# Reshaping a nanobody against glutaredoxin 1

The starting design is a nanobody that lays its CDR3 loop across a helix and a neighbouring strand of glutaredoxin 1 from Faunimonas pinastri. All structures and binding effects here are computed, not measured, and may be mistaken.

Target sequence: MANFRVYGFETCPFCKRALNMLLLDGATIDYVKLPTLEERTAWMDERGFVDGDRTFPKVYLVDKEQEVLIGGSDALELYLHTQRAIDEQIAA

Starting nanobody: QVKLEESGGGLVQAGGSLRLSCAASERVFSRNNIAWFRQAPGAEREFVAVISRDGGSTYYADSVKGRFTISRDNAKVTVYLQMNNLKREDTAVYFCAVSAIKDLETSPSDYFYWGQGTQVTVSS

This is the structural model for those sequences.
């Protein structure tokens, strides 16, 4: 079962960074590729991203039918770091 | 960080068989799809086979269908590639690789950690 959904494309370095961080975290990834500029532009328009937010990857936390936006690779790094700190406190 | 170790390569006559092994930590093994790729001299890495993290799904390159079988052994924490009816064109370095992407991907760019490879040489 996928824990995260990543929207991105094959040549995107920050997309690769996000995927790698999720692998190391032990997550399952639903990777949705948008290979052409046309597809990426249409997807951004449909989702209402504007100006500086029109970047990839877009990483979502997935719970059942719902997506909750985490952000790009920097936002994901902070999210995972925070979750790891919480998990370590619970296990102690 | 993530370590994969291939073994089982060697020299074999055409028509023969070999079984390759890919060992990883239990955490890596249980949470990732694991694939075999191969690379002949002067060529790009070529997809061979992939098995899902739960072992329920497999996918093979057309060139190896019916001859190669990928499998998981949970007790030994190992993925195998059984290679039968080997041909000269199967000569290559074979790599195992992991991906946390849920789909069975066939592009090397979707795999993030790789073993160092094991040489398979098929002689006439």
């Amino acid at each position: 079962m996928a824990n995260f959904r990543v929207y991105g494309f094959e040549t995107c370095p920050f997309c690769k960074r996000a995927l790698n961080m999720l692998l190391l975290d032990g997550a399952t990834i639903d990777y949705v590729k948008l290979p052409t500029l046309e597809e990426r532009t249409a997807w951004m328009d449909e989702r209402g991203f504007v100006d500086g937010d029109r970047t990839f990857p877009k990483v979502y936390l997935v719970d059942k039918e719902q997506e909750v936006l985490i952000g790009g690779s920097d936002a994901l790094e902070l999210y995972l770091h925070t979750q790891r700190a919480i998990d370590e406190q619970i296990a102690a | 960080q993530v370590k994969l170790e291939e073994s089982g390569g060697g020299l074999v006559q055409a028509g023969g068989s070999l079984r390759l092994s890919c060992a990883a930590s239990e955490r890596v093994f249980s949470r990732n799809n694991i694939a075999w790729f191969r690379q002949a001299p002067g060529a790009e890495r070529e997809f061979v086979a992939v098995i899902s993290r739960d072992g329920g799904s497999t996918y093979y390159a057309d060139s190896v269908k019916g001859r190669f079988t990928i499998s998981r052994d949970n007790a030994k924490v190992t993925v195998y590639l059984q290679m039968n009816n080997l041909k000269r064109e199967d000569t290559a370095v074979y790599f195992c690789a992991v991906s946390a992407i849920k789909d069975l991907e066939t592009s090397p760019s979707d795999y993030f950690y790789w073993g160092q490879g094991t040489q398979v040489t098929v002689s006439s």

Residues are numbered sequentially along each chain, not by an antibody scheme. The binder's Ala100 and Lys102 form backbone hydrogen bonds with the target's strand at Ile29, while its Phe112 and Tyr113 rest on the helix around Asn20 and Leu23. Polar CDR3 side chains meet the target's Glu10 and Lys33, and CDR1 and CDR2 add smaller contacts.

Each round makes substitutions in the parent, the best design so far. Substitutions always belong to the binder.

## Round 1: Ser99Gly/Tyr113Trp

In CDR3, Ser99 grazes the target's Leu23, while Tyr113 hydrogen-bonds to Asn20 and packs against Asn20, Leu23 and Leu24. Is predicted binding lower or higher after these substitutions?

Much lower, with no reliable pose. Glycine may loosen the loop, or tryptophan may fit the helix poorly.

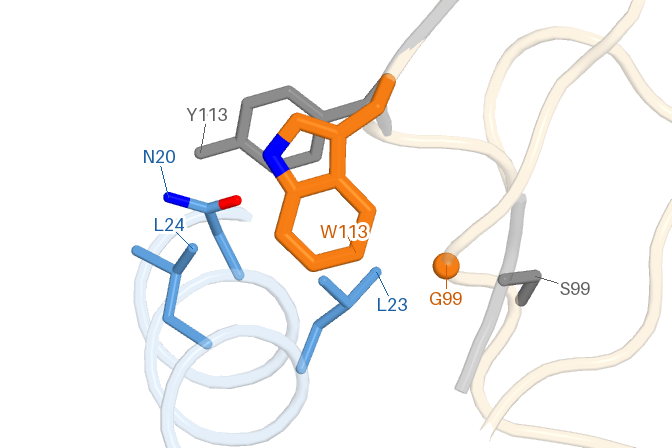
Tyr113Trp and Ser99Gly overlaid on the parent's pose, with old side chains gray, new ones orange, and target residues Asn20, Leu23 and Leu24 blue. Each close-up shows one of several predicted models, with close polar atoms joined by dashes; the text follows the consensus of the predictions, so the two can differ.

## Round 2: Arg31Lys/Tyr113Asn

Arg31 in CDR1 rests on the target's Gly26, and Tyr113 lies on the helix. True or false: this variant is predicted to bind less tightly than the parent.

True. Lys31 only brushes Gly26, and Asn113 only brushes Asn20 and Leu23. Binder Arg53 also loses its packing on target Thr28, and binder Ser109 its backbone hydrogen bond to target Lys16. The thinner interface probably explains the decline.

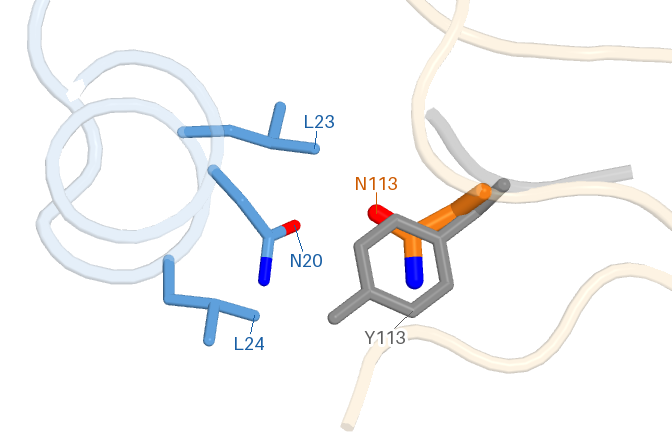
Tyr113Asn beside target Asn20, Leu23 and Leu24.

## Round 3: Ala100Glu/Tyr113Phe

Ala100 nestles against the target's Leu23 and Ile29, and Tyr113 hydrogen-bonds to Asn20. Should this pair be a priority to make?

No, predicted binding falls sharply, and no pose is convincing. Glutamate would push a charge between hydrophobic side chains, a plausible cause, though phenylalanine also removes the tyrosine's hydroxyl.

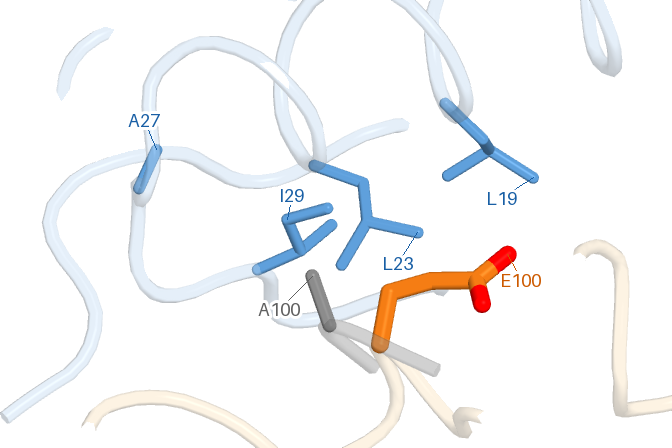
Ala100Glu beside target Leu19, Leu23, Ala27 and Ile29.

## Round 4: Asp110Lys/Tyr113Asp

Asp110 in CDR3 forms a salt bridge with the target's Lys33, while Tyr113 covers Leu23 and Leu24. Where does this variant stand against the parent?

Far behind in predicted binding, without a dependable pose. Lys110 would face a like charge and Asp113 would sit beside leucines, so either could be responsible.

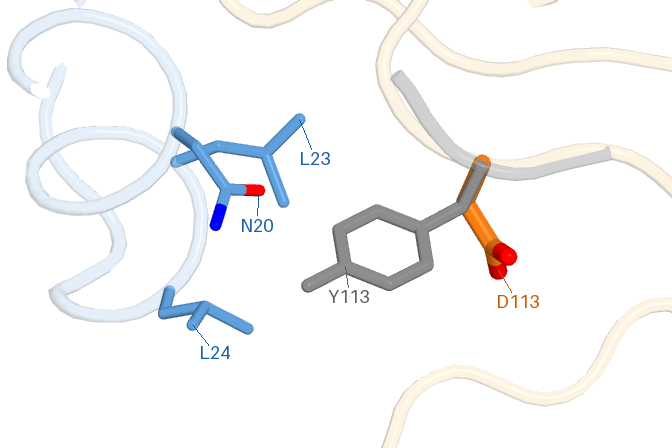
Tyr113Asp overlaid on the parent's pose, beside target Asn20, Leu23 and Leu24.

## Round 5: Ser109Leu/Phe112Lys

Ser109 in CDR3 hydrogen-bonds to the target's Glu10 and Lys16, and Phe112 packs against Lys16, Leu19, Asn20 and Leu23. Does predicted binding rise or fall?

It falls steeply, leaving the pose uncertain. Leucine has no hydroxyl to offer Glu10, and lysine probably suits a largely hydrophobic patch next to Lys16 poorly.

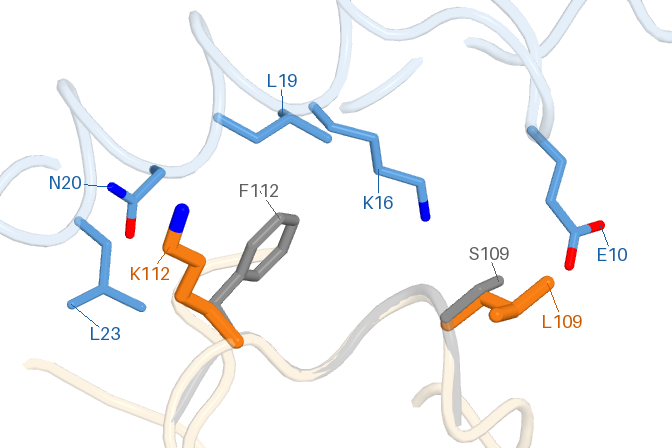
Ser109Leu and Phe112Lys overlaid on the parent's pose, beside target Glu10, Lys16, Leu19, Asn20 and Leu23.

## Round 6: Asp110Trp/Phe112Pro

Asp110 pairs with the target's Lys33, and Phe112 spans the helix from Lys16 to Leu23. True or false: the modelled binding is weaker than the parent's.

False, it is predicted to be tighter, and this variant becomes the parent. Trp110 packs against the target's Glu10, Leu19, Tyr31 and Lys33, while Pro112 keeps Asn20 and Leu23. Binder Ile101 gains target Leu19 and Ile29, binder Asn32 gains Leu23, and binder Asp103 no longer lies near the like-charged Asp30. The hydrogen bonds to Lys16 and Asn20 disappear.

Broad aromatic packing appears to outweigh the lost polar contacts, and proline may stiffen the loop, but their shares cannot be separated.

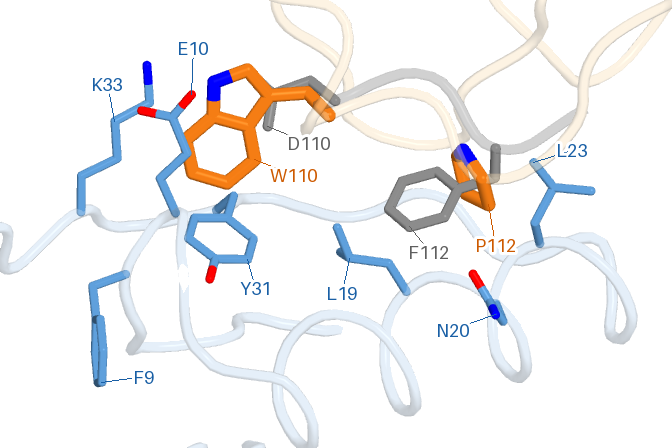
Phe112Pro and Asp110Trp beside target Phe9, Glu10, Leu19, Asn20, Leu23, Tyr31 and Lys33.

## Round 7: Glu105Asn/Pro112Leu

Glu105 in CDR3 forms a salt bridge with the target's Lys33, and Pro112 sits on Asn20 and Leu23. Is this variant worth prioritizing?

No, computed binding drops heavily, with no trustworthy pose. Asparagine removes the remaining salt bridge to Lys33, and leucine may relax a loop shape that proline holds.

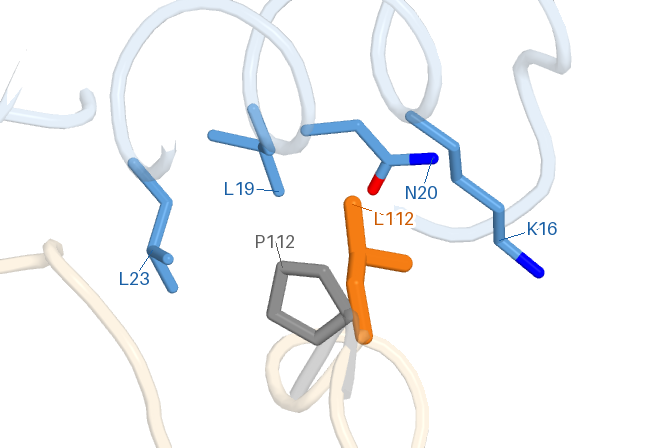
Pro112Leu overlaid on the parent's pose, beside target Lys16, Leu19, Asn20 and Leu23.

## Round 8: Ile101Phe/Lys102Ser

In CDR3, Ile101 packs against the target's Leu19, Ile29 and Tyr31. Lys102 bonds to the backbone of Ile29 and forms a salt bridge with Asp30. How does this variant compare with the parent?

It is predicted to be far behind, and its placement is unresolved. Phenylalanine may crowd the hydrophobic patch, while serine gives up the charge pairing.

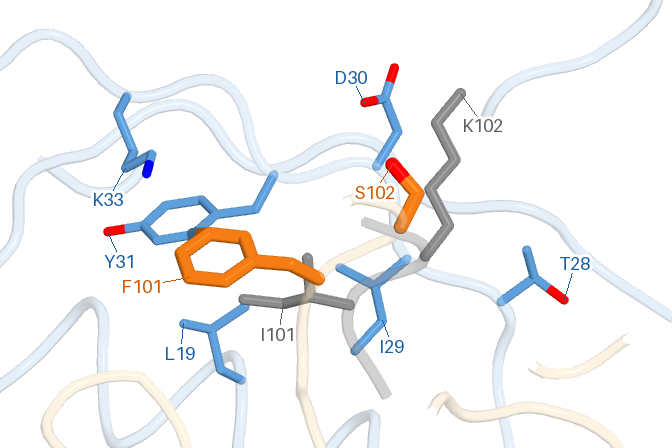
Ile101Phe and Lys102Ser beside target Leu19, Thr28, Ile29, Asp30, Tyr31 and Lys33.

## Round 9: Ser107Asp/Pro112Ser

Ser107 in CDR3 hydrogen-bonds to the target's Glu10, and Pro112 touches Asn20 and Leu23. Is binding expected to be lower or higher?

Far lower, with no credible pose. Aspartate would likely repel Glu10, and serine offers the helix less nonpolar surface than proline.

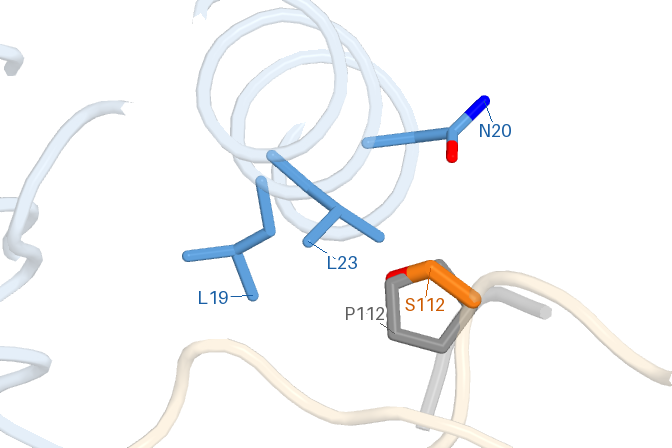
Pro112Ser beside target Leu19, Asn20 and Leu23.

## Round 10: Glu105Asn/Trp110Tyr

Glu105 pairs with the target's Lys33, and Trp110 covers Glu10, Leu19, Tyr31 and Lys33. True or false: predicted binding is weaker than the parent's.

True, by a wide margin, and the pose is doubtful. Both variants carrying Glu105Asn fare badly, which suggests the salt bridge matters, although the smaller ring at 110 could also contribute.

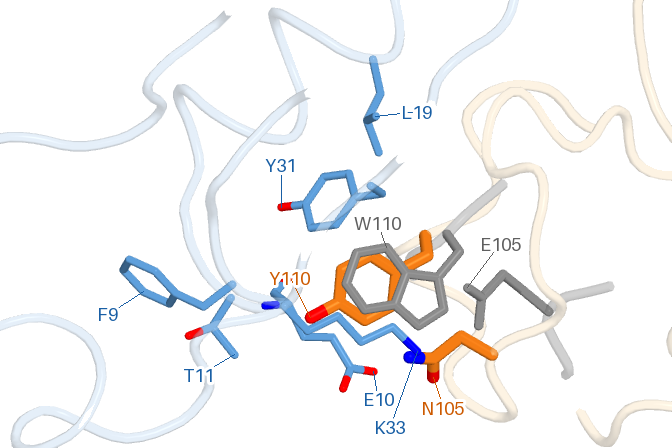
Trp110Tyr and Glu105Asn overlaid on the parent's pose, beside target Phe9, Glu10, Thr11, Leu19, Tyr31 and Lys33.

## Round 11: Ala100Leu/Trp110Lys

Ala100 fits against the target's Leu23 and Ile29, and Trp110 lies along Tyr31 and Lys33. Should this variant move up the queue?

No, predicted binding is much weaker, and no reliable pose emerges. Leucine may be too large so close to the paired backbones, and lysine trades aromatic packing for likely repulsion from Lys33.

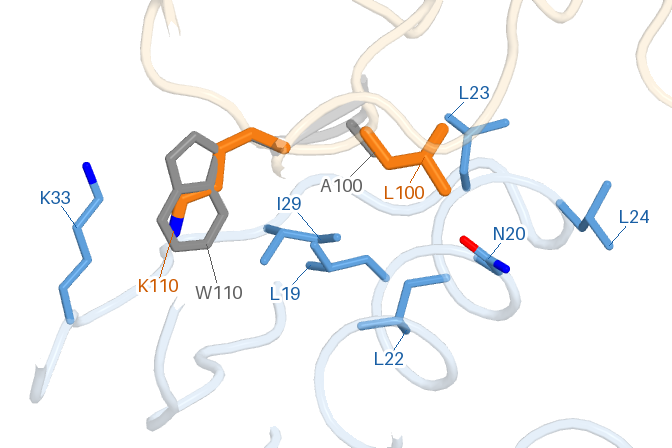
Ala100Leu and Trp110Lys overlaid on the parent's pose, beside target Leu19, Asn20, Leu22, Leu23, Leu24, Ile29 and Lys33.

## Round 12: Arg31Leu/Tyr113Ser

Arg31 rests on the target's Gly26, and Tyr113 now packs against only Leu23 and Leu24. Where does this variant stand against the parent?

Ahead in predicted binding, so it becomes the parent. Leu31 keeps the Gly26 contact, while Ser113 only skims Leu23. The binder's framework residue Val2 now packs on Leu23 as its Asn32 eases away.

The contacts do not clearly explain the gain. Tyrosine is evidently dispensable here, perhaps because its hydrogen bond to Asn20 is already gone.

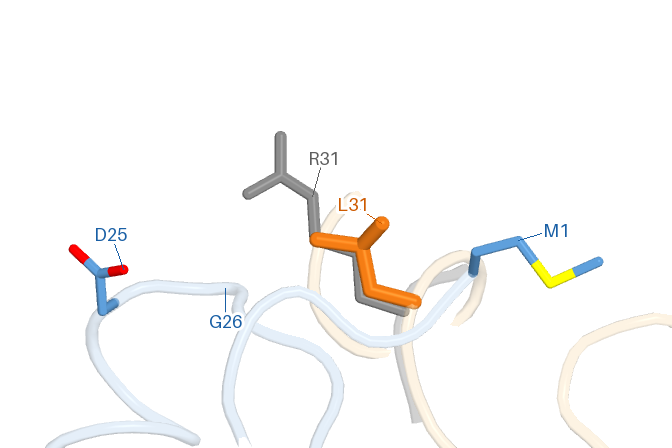
Arg31Leu beside target Met1, Asp25 and Gly26.

## Round 13: Ile101Leu/Ser109Ile

Ile101 sits among the target's Leu19, Ile29 and Tyr31, and Ser109 hydrogen-bonds to Glu10. Does computed binding go down or up?

Far down, without a settled pose. Isoleucine at 109 cannot make the serine's side-chain hydrogen bond, and leucine's different branching may fit poorly at 101.

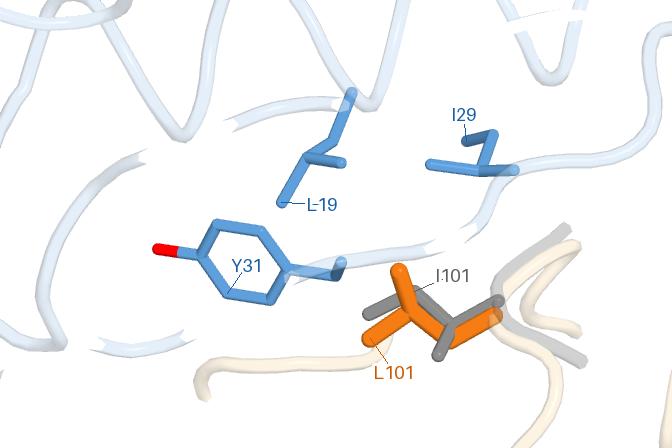
Ile101Leu beside target Leu19, Ile29 and Tyr31.

## Round 14: Ser99Phe/Ile101Thr

Ser99 lightly touches the target's Leu23, and Ile101 packs on Leu19, Ile29 and Tyr31. True or false: this variant is expected to bind less tightly.

True, much less tightly, and its position is uncertain. Threonine brings a hydroxyl to a hydrophobic patch, and a ring at 99 may disturb the loop's base.

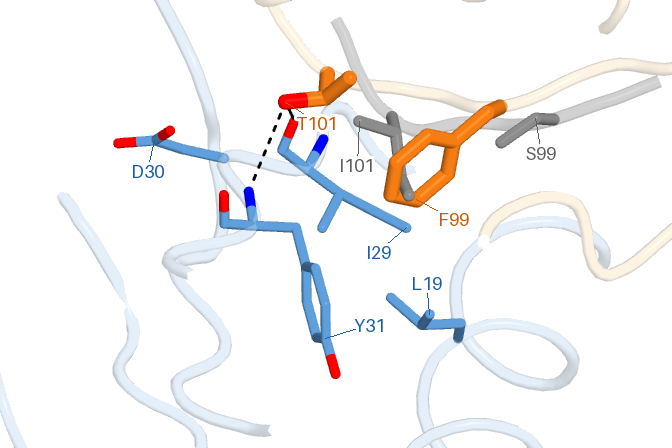
Ile101Thr and Ser99Phe beside target Leu19, Ile29, Asp30 and Tyr31.

## Round 15: Asn32Ala/Arg53Lys

Asn32 in CDR1 grazes the target's Leu23 and Ala27, and Arg53 in CDR2 grazes Met1 and Thr28. Does this pair deserve priority?

No, predicted binding drops sharply, with no dependable pose. Such faint contacts do not explain the loss, though these residues may support the binder's own loops.

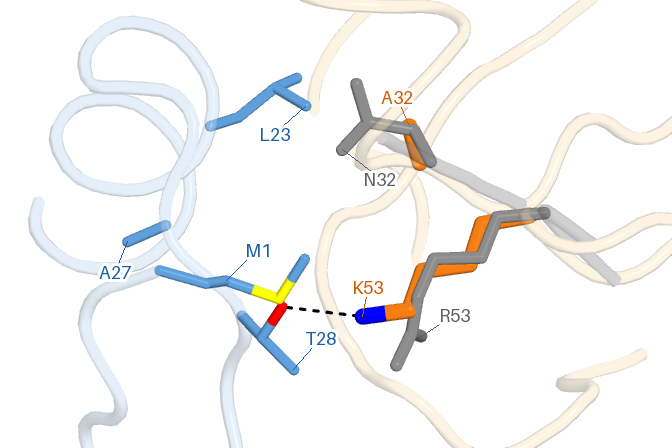
Arg53Lys and Asn32Ala beside target Met1, Leu23, Ala27 and Thr28.

## Round 16: Ile101Val/Ser109Arg

Ile101 contacts the target's Leu19, Ile29 and Tyr31, while Ser109 packs and hydrogen-bonds with Glu10. Where does this variant fall relative to the parent?

Far behind in modelled binding, lacking a convincing pose. Arginine could in principle pair with Glu10 but may be too long for this spot, and valine trims the hydrophobic packing.

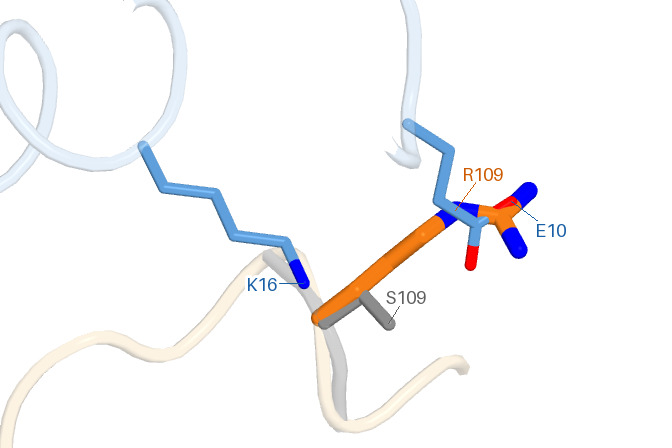
Ser109Arg overlaid on the parent's pose, beside target Glu10 and Lys16.

## Round 17: Ala100Trp/Ser109Gln

Ala100 lies against the target's Leu23 and Ile29, and Ser109 bonds to Glu10. Is predicted binding lower or higher?

Much lower, and the pose is unreliable. Every replacement tried at either position is larger and accompanies a steep loss, suggesting tight spaces, although none is tested alone.

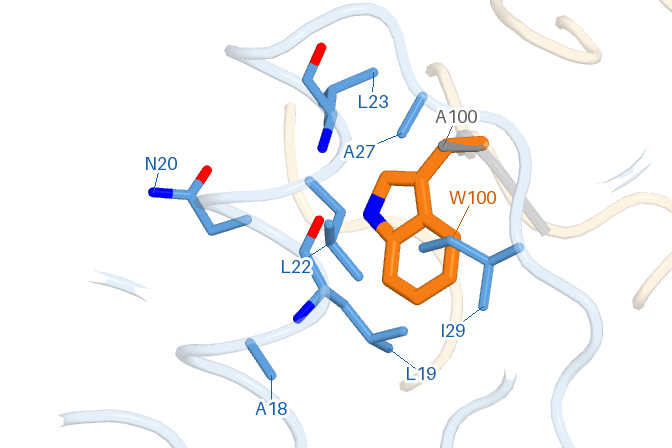
Ala100Trp overlaid on the parent's pose, beside target Ala18, Leu19, Asn20, Leu22, Leu23, Ala27 and Ile29.

## Round 18: Leu31Val/Ile101Val

Leu31 packs on the target's Gly26, and Ile101 on Leu19, Ile29 and Tyr31. True or false: predicted binding is weaker than the parent's.

True. Val31 only brushes Gly26 and Thr28, while Val101 keeps the same partners and binder Trp110 regains a contact with target Leu19. The shorter side chains probably pack less fully. Since a pose survives with Val101, Ser109Arg is the likelier cause of the larger loss in round 16.

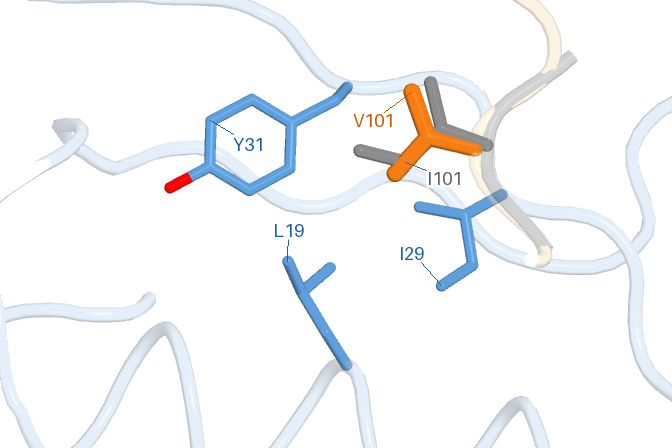
Ile101Val beside target Leu19, Ile29 and Tyr31.

## Round 19: Arg27Ser/Ser99Arg

Arg27 in CDR1 hydrogen-bonds to the backbone of the target's Asp25, and Ser99 skims Leu23. Should this variant be prioritized?

No, expected binding falls greatly, with no clear pose. Serine is probably too short to reach Asp25, and arginine may crowd the base of CDR3.

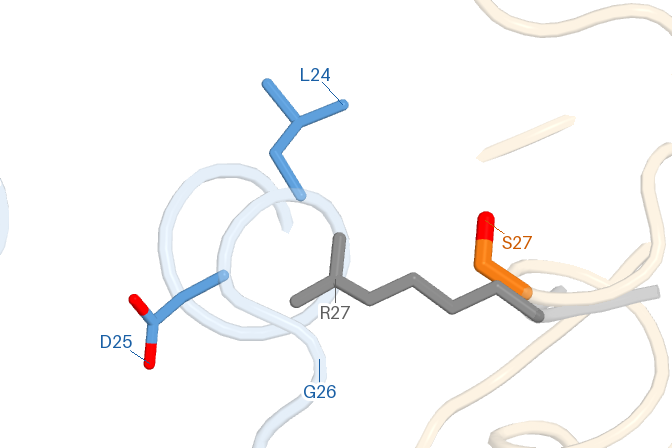
Arg27Ser overlaid on the parent's pose, beside target Leu24, Asp25 and Gly26.

## What this target wants from a binder

The best design comes from round 12 and carries Arg31Leu/Asp110Trp/Phe112Pro/Tyr113Ser. Its predicted binding is far better than the starting design's, and its interface is modelled with confidence.

Final nanobody: QVKLEESGGGLVQAGGSLRLSCAASERVFSLNNIAWFRQAPGAEREFVAVISRDGGSTYYADSVKGRFTISRDNAKVTVYLQMNNLKREDTAVYFCAVSAIKDLETSPSWYPSWGQGTQVTVSS

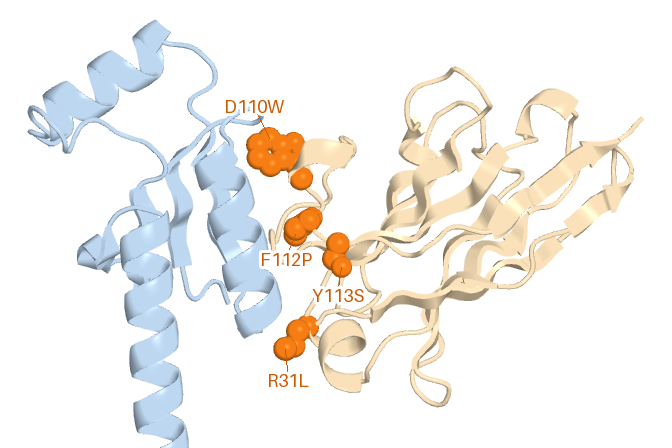
The final complex, with the target pale blue, the binder pale orange and the side chains that differ from the start as orange spheres.

The predictions favor a CDR3 whose backbone pairs with the target's Ile29 through positions 100 and 102, with a small alanine at 100, isoleucine at 101 against Leu19, Ile29 and Tyr31, and lysine at 102 beside Asp30. They favor tryptophan at 110 across the target's Glu10, Tyr31 and Lys33, and compact proline at 112, which joins the binder's Val2 and Val98 around target Leu23.

Around this core, the favored design keeps Glu105 for the target's Lys33, serines at 107 and 109 for Glu10, Arg27 for the Asp25 backbone, and Leu31 on Gly26. Position 113 can be small in this setting.

The predictions discourage bulk at 99, 100 and 109, charges on hydrophobic patches, like charges facing the target's Glu10 or Lys33, and casual changes to lightly touching residues such as the binder's Asn32 and Arg53. Because all substitutions come in pairs, each single-position preference remains an inference.